The binder covered a surface of the DUF6933 domain-containing protein from Paenibacillaceae where helices and adjoining loops presented aromatic and aliphatic side chains among charged ones. All structures and binding effects described here were computed, not measured.

Target sequence: MFVLKCTQKLLKDMKVPPSEIHITSPLSSWHVNMYKLRNRKLIIFVNDYSRLCLIISGIRSAQPAKLFETFRTELRSYMLAEEIEEHVVNTYLSSADEIWITKTDSRSVLGTMNEMMIYTEVSYNKSETNEERLRWLNRSIYSPIDYKEPIHVFKEALQQAYS

Starting minibinder, 92 residues: MRRVLREAARVLVGYLRFVRAGSSDPEEREREKERRLREARRKIRKTGGTRNLRELYEEVARRAEEEGLSEHVDRLVLDLFELVKRYDAENR

Modelled complex:
Amino acid sequence: MFVLKCTQKLLKDMKVPPSEIHITSPLSSWHVNMYKLRNRKLIIFVNDYSRLCLIISGIRSAQPAKLFETFRTELRSYMLAEEIEEHVVNTYLSSADEIWITKTDSRSVLGTMNEMMIYTEVSYNKSETNEERLRWLNRSIYSPIDYKEPIHVFKEALQQAYS
Amino acid sequence: MRRVLREAARVLVGYLRFVRAGSSDPEEREREKERRLREARRKIRKTGGTRNLRELYEEVARRAEEEGLSEHVDRLVLDLFELVKRYDAENR
Repeated sequence: MFVLKCTQKLLKDMKVPPSEIHITSPLSSWHVNMYKLRNRKLIIFVNDYSRLCLIISGIRSAQPAKLFETFRTELRSYMLAEEIEEHVVNTYLSSADEIWITKTDSRSVLGTMNEMMIYTEVSYNKSETNEERLRWLNRSIYSPIDYKEPIHVFKEALQQAYS
Repeated sequence: MRRVLREAARVLVGYLRFVRAGSSDPEEREREKERRLREARRKIRKTGGTRNLRELYEEVARRAEEEGLSEHVDRLVLDLFELVKRYDAENR
């Protein structure tokens, strides 16, 4: 089971009340926000454990079913691009067939998310692919994860959980 | 903090001038970039997280625009900030 911890801005956009508290591992929990950049609606996901970042665009309405499908699809694609073994990707994402929406609950994760949002705002470049942007964001260092890179923390956690 | 950011911005714009001056040697450009980033980092002793990034970017962008050097400003500023963060990690 995955938990998406959505900001009030995103909850209002989806017109969905948050569900009751659902407890899952931090590795299967993500903080989620919506923001605009140059007339584009972007949705940013940050993993509670690793601070791994995923950004998606092109969603006109943040309907939950479409959001969940896009999240799973884009996360799978990015994980494969980062050379995570397909059986590990499949095992991790098998829990994403059940997704619950709750409220945000961590200032630390939100702090990292806000920093990443500023980086995307400052580094706006139309020639940059989304994969190139994610590779940069996930290879920066952040103090809440002991100045490690989110992609390395994420890969290590997957290896420990599903090797 | 504004004085420090202005000084760092001048160093970075100086690199943009160096690139425009037309050195075609990729190794020379990389050495100059590294030198300029280290100098700018020394002027920015510690970052306050993201609050300084926007101000630094705005100052570099303003100065670069005045000289027609707006290309690659965003990446250069982010490279500096990443260098500052890595320095802080090593000296924590």

Binder helix 3 lay against target E115, I118, Y119, E121 and V122, while helix 4 and the tail reached across W136 to the loop from S140 to E149. Substitutions were all in the binder, and each trial modified the incumbent, the best design so far.

## Trial 1

Upon T50I, R86L and R92D, the complex was predicted to form far less readily. No reliable pose emerged. Binder T50 had rested on target E115 and I118, while R86 and R92 had formed salt bridges with target E149 and D146. Removing both positive charges plausibly suited this acidic loop poorly.

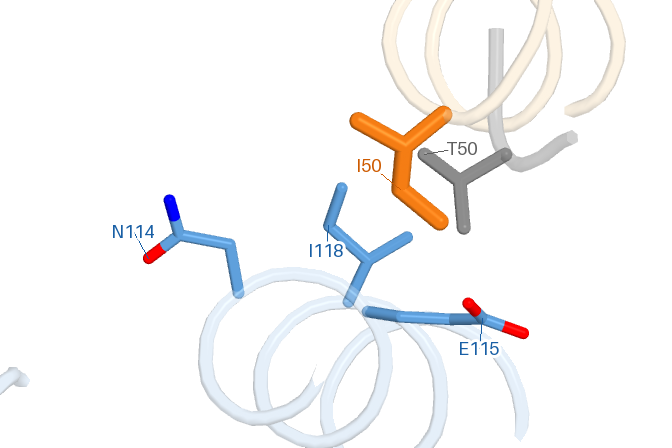
T50I near target N114, E115 and I118, with the old side chain gray, the new one orange and target residues blue. Throughout, dashed lines are the polar contacts of just the one model drawn; a bond that most other predictions lack is treated as absent in the text.

## Trial 2

For the L78V, K85Y and A89P variant, predicted affinity fell sharply, and the binder could not be placed with confidence. Binder L78 had packed against target Y119, V122, S123 and W136, and K85 had paired with target E115. Valine has less reach, tyrosine lacks the charge, and proline could disrupt helix 4 beside target Y147.

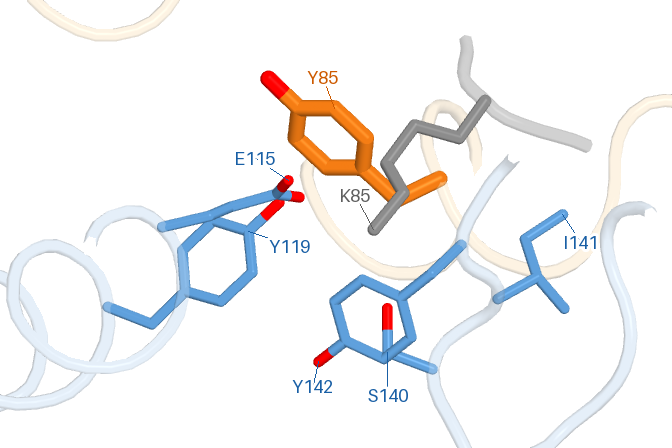
K85Y, laid onto the earlier pose, with target E115, Y119, S140 and I141.

## Trial 3

Predicted binding under D74Y and E82Q was improved, and this variant became the incumbent. On helix 4, Y74 exchanged the aspartate's contact with target S123 for packing on N125 and a hydrogen bond to E128. Q82 still touched target S140, although hydrogen bonds to that serine from binder positions 82 and 85 disappeared. Binder D79 gained a hydrogen bond to target W136, and F81 met target Y119. Shedding negative charge near an acidic surface may have helped.

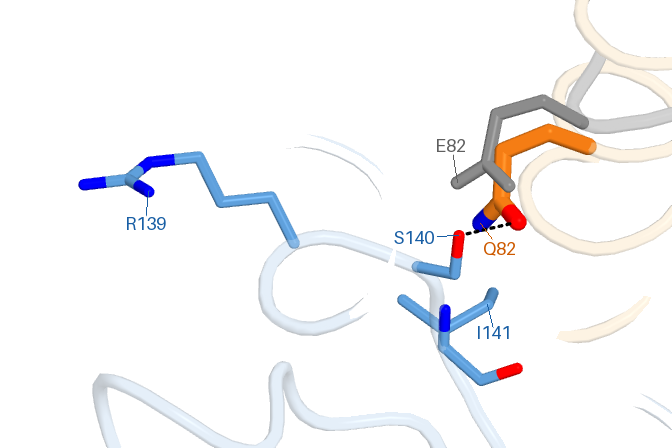
E82Q beside target R139, S140 and I141.

## Trial 4

Against the incumbent, the A21S, R63V and H72D variant lost on predicted affinity. Neither the loop positions 21 and 72 nor position 63 in helix 3 touched the target steadily, so contacts did not explain the decline.

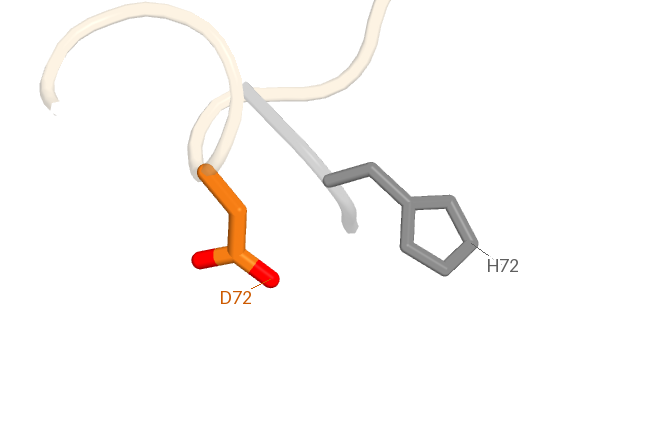
H72D, with no target residue close enough to draw.

## Trial 5

Upon A21S, H72D and L83D, the complex was predicted to form more readily, and all three were carried forward. None made steady target contact, although binder Y74 now packed on target S123. The difference from trial 4 pointed to adding L83D in helix 4, retaining R63, or both.

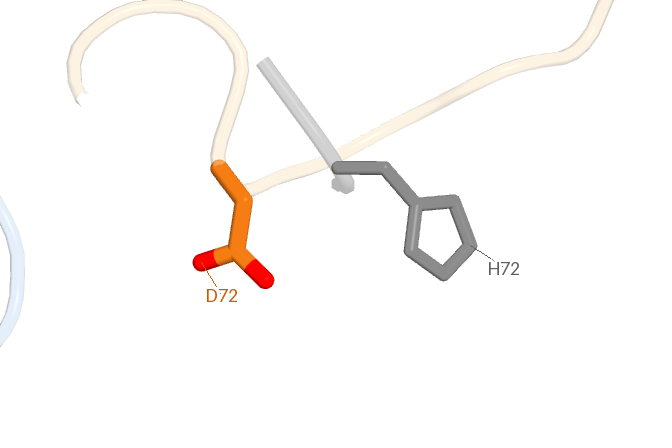
H72D, with the old binder laid onto the new pose and no target residue nearby.

## Trial 6

For the L53Q, R75L and K85Q variant, predicted affinity dropped steeply, leaving no dependable pose. Binder L53 had offered a nonpolar surface to target I118 and Y119, while R75 and K85 had paired with target E128 and E115. Glutamine made the first site polar, and neither leucine nor glutamine could supply a salt bridge.

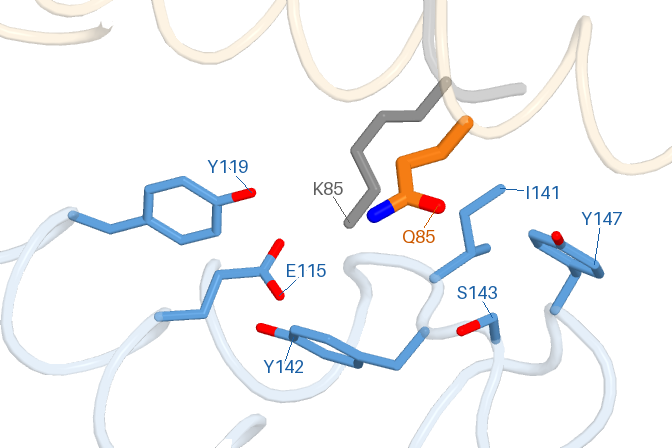
K85Q among target E115, Y119, I141 and Y142.

## Trial 7

Modelled binding under A61L, Y74D and Q82H was impaired. The incumbent's Y74 had packed on target S123 and K126, whereas the shorter aspartate reached only S123. Binder H82 touched target W136 as well as S140, but D79 lost its hydrogen bond to W136. Position 61 made no steady contact. The result was consistent with a preference for tyrosine at 74, without isolating it.

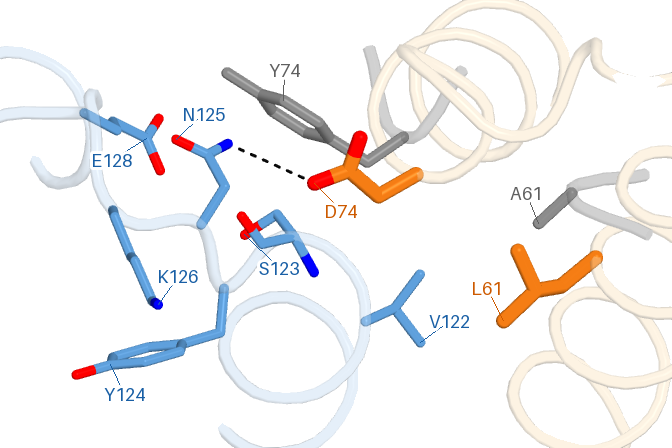
Y74D and A61L with target V122, S123, K126 and E128.

## Trial 8

Against the incumbent, the R54N, Y74R and Q82W variant lost heavily on predicted affinity. Binder N54 replaced a salt bridge to target E121 with a hydrogen bond. R74 lay along target V122 to Y124, and W82 spread over target Y119, W136 and S140. The bulkier residues may have disturbed their neighbors, since binder D79 lost its bond to target W136 and R86 its bridge to target E149.

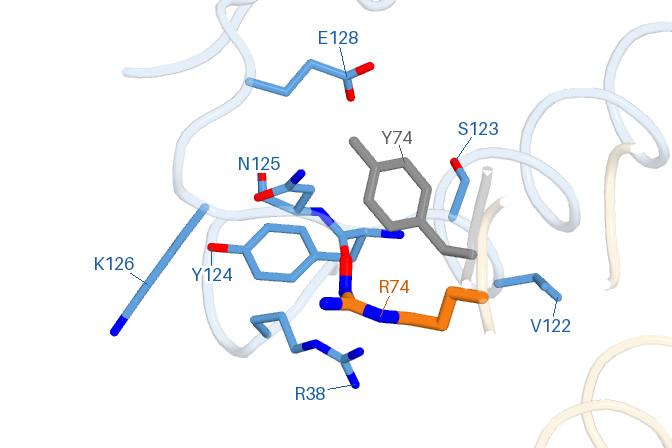
Y74R beside target V122, S123, Y124 and K126.

## Trial 9

Upon R54E, R86L and A89M, the complex was predicted to form much less readily. Its geometry was uncertain. Binder E54 put a like charge where arginine had paired with target E121, and leucine at 86 could neither bridge to target E149 nor hydrogen-bond to the R139 backbone. Methionine added bulk where alanine had met target Y147.

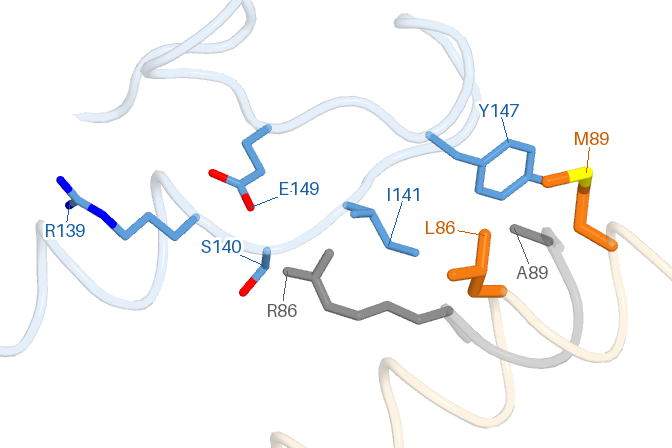
R86L and A89M with target R139, I141, Y147 and E149.

## Trial 10

For the L53R, Y57Q and F81V variant, predicted affinity fell substantially. Binder R53 formed a salt bridge with target E115 and a hydrogen bond to Y119, in place of leucine's packing on I118 and Y119. Q57 only grazed target V122, and V81 no longer reached target Y119. The new polar contacts apparently could not offset the lost nonpolar coverage.

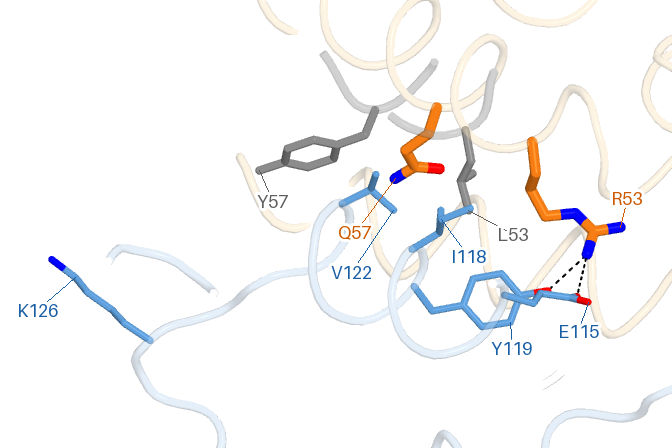
L53R and Y57Q with target E115, I118, Y119 and V122.

## Trial 11

Predicted binding under T50D, R75K and D79M was severely impaired, with no trustworthy pose. Aspartate at binder position 50 risked repelling target E115, and methionine could not reproduce D79's hydrogen bond to target W136. Lysine kept the charge that had paired R75 with target E128, though with less reach.

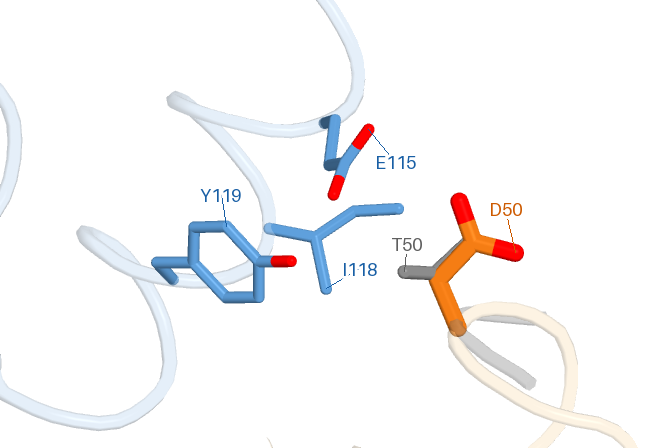
T50D, laid onto the earlier pose, with target E115, I118 and Y119.

## Trial 12

Against the incumbent, the F81Y, K85R and A89E variant lost by a wide margin on predicted affinity. Binder R85 kept lysine's links to target E115 and I141 but not its hydrogen bond to Y119, and Y81 scarcely reached Y119. E89 still packed on target Y147, while binder R92 lost that contact. Charge alone at 85 thus did not preserve the surrounding fit.

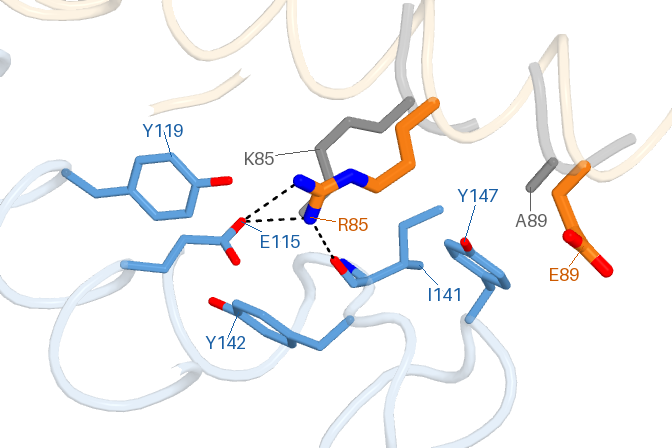
K85R and A89E with target E115, Y119, I141 and Y147.

## Trial 13

Upon T50K, Y57P and R86N, the complex was predicted to form far less readily. The binder shifted: positions 50 and 57 lost steady contact, and N86 merely brushed target I141, without arginine's bonds to R139 and E149. Proline may have distorted helix 3, since binder L53 and R54 also lost their contacts.

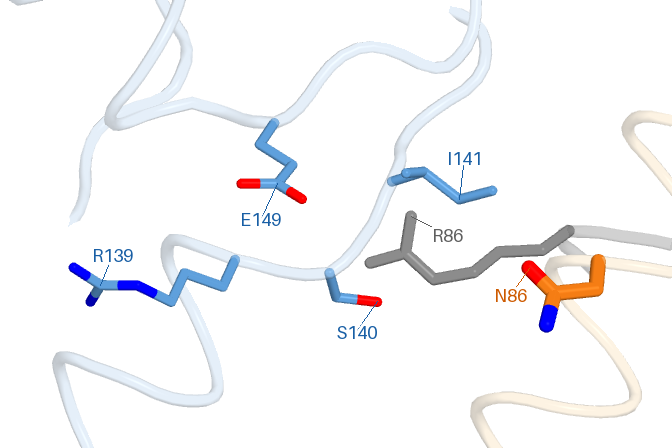
R86N near target R139, S140, I141 and E149.

## Trial 14

For the R17E and R63V variant, predicted affinity fell. Both sites, in helices 1 and 3, lacked steady target contact, yet binder Y74 left target S123 and K85 lost its bond to target Y119. R63V had also accompanied the decline in trial 4, but was never tested alone.

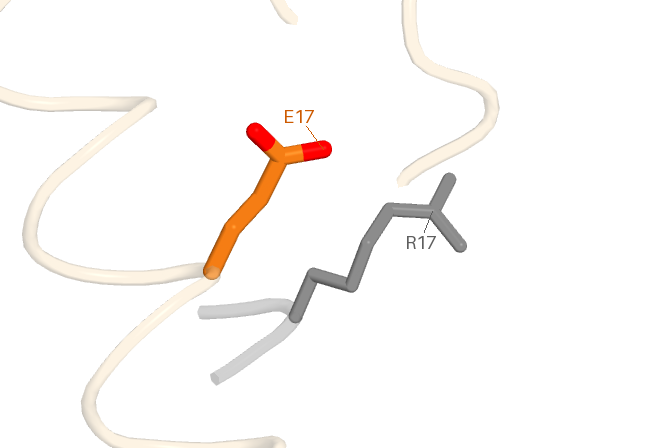
R17E, with no target residue within drawing range.

## Trial 15

Modelled binding under Y57L, L78Y and Q82S was greatly impaired. In a shifted pose, binder Y78 retained target W136 but lost Y119 and V122, suggesting that the ring fitted poorly where leucine had sat. L57 packed on target I118 and V122 without tyrosine's hydrogen bond to K126, and S82 lost its packing on target S140.

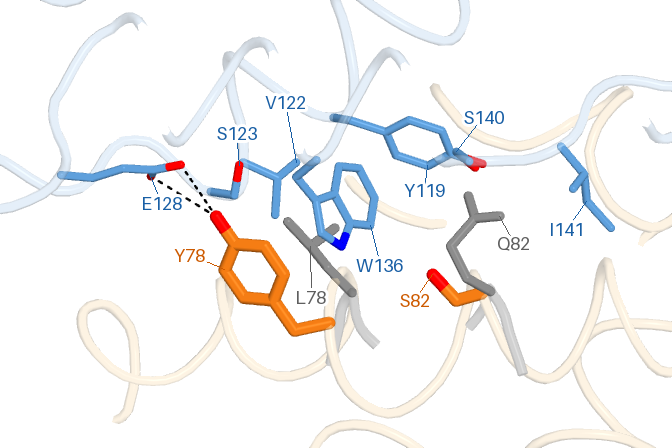
L78Y and Q82S with target Y119, V122, W136 and S140.

## Trial 16

Against the incumbent, the Y57F, D79E and K85S variant lost badly on predicted affinity. Binder F57 kept target V122 but lacked the hydroxyl to bond with K126, and E79 hardly touched target W136. The short, neutral S85 still packed on target I141 but gave up the bonds to E115, Y119 and the I141 backbone.

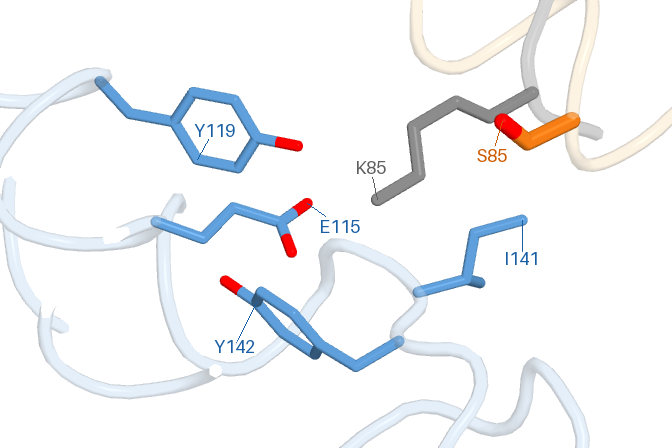
K85S among target E115, Y119, I141 and Y142.

## Trial 17

Upon A8G, K43F and V60T, the complex was predicted to form much less readily. None of these positions, in helices 1 to 3, steadily touched the target. However, binder T50 and F81 left target Y119, and R86 lost target E149. Glycine and threonine may have weakened the supporting helices.

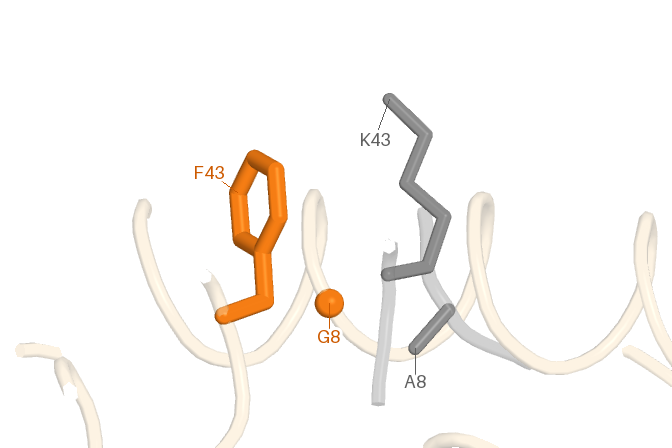
A8G and K43F, with no target residue nearby.

## Trial 18

For the G14A, S24D and N52G variant, predicted affinity rose, and it became the incumbent. These sites, in helix 1, a loop and helix 3, made no steady target contact. Binder K85 regained its hydrogen bond to target S140, while F81 left target Y119. Alanine may have stabilized helix 1, but the contacts gave no clear explanation.

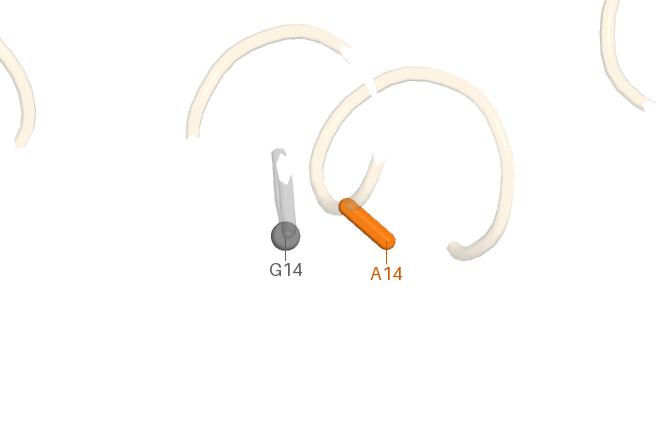
G14A, with no target residue close enough to draw.

## The final design

The best design came from trial 18 and carried G14A, A21S, S24D, N52G, H72D, D74Y, E82Q and L83D. It was predicted to bind far better than the start, with a confidently modelled interface.

Final sequence: MRRVLREAARVLVAYLRFVRSGSDDPEEREREKERRLREARRKIRKTGGTRGLRELYEEVARRAEEEGLSEDVYRLVLDLFQDVKRYDAENR

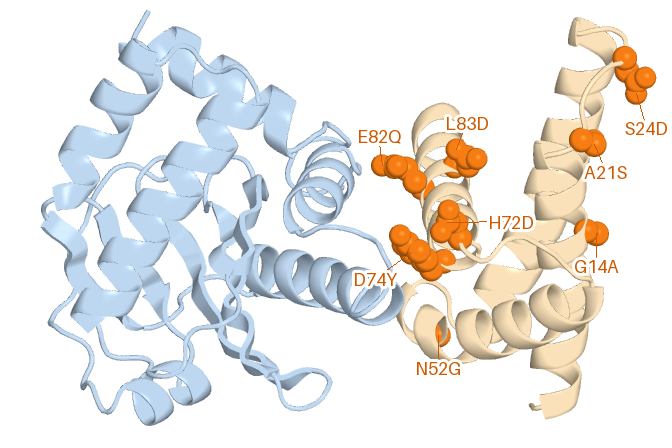
The final complex, with the target pale blue, the binder pale orange and side chains that differ from the start as orange spheres.

## What the predictions favored

Because substitutions came in groups, individual preferences remained inferences. The predictions favored a largely nonpolar center, with binder T50, L53, Y57 and L78 covering target I118, Y119, V122 and W136, and a small A89 against target Y147. Around it, they favored long basic side chains facing acids: binder R75 with target E128, K85 with E115, R86 with E149 and R92 with D146. K85 and R86 also bonded to the target loop's backbone. Binder Y74 against target S123, K126 and E128, D79 bonded to W136, and a neutral Q82 at S140 completed the interface.

The predictions disfavored variants that removed those positive charges, placed acids opposite target E115 or E121, made position 53 polar, resized L78 or introduced proline into the contacting helices. Every variant that replaced K85, even with arginine, was predicted to bind far worse. Substitutions away from the interface moved predicted affinity in both directions, so the supporting scaffold could not be treated as neutral.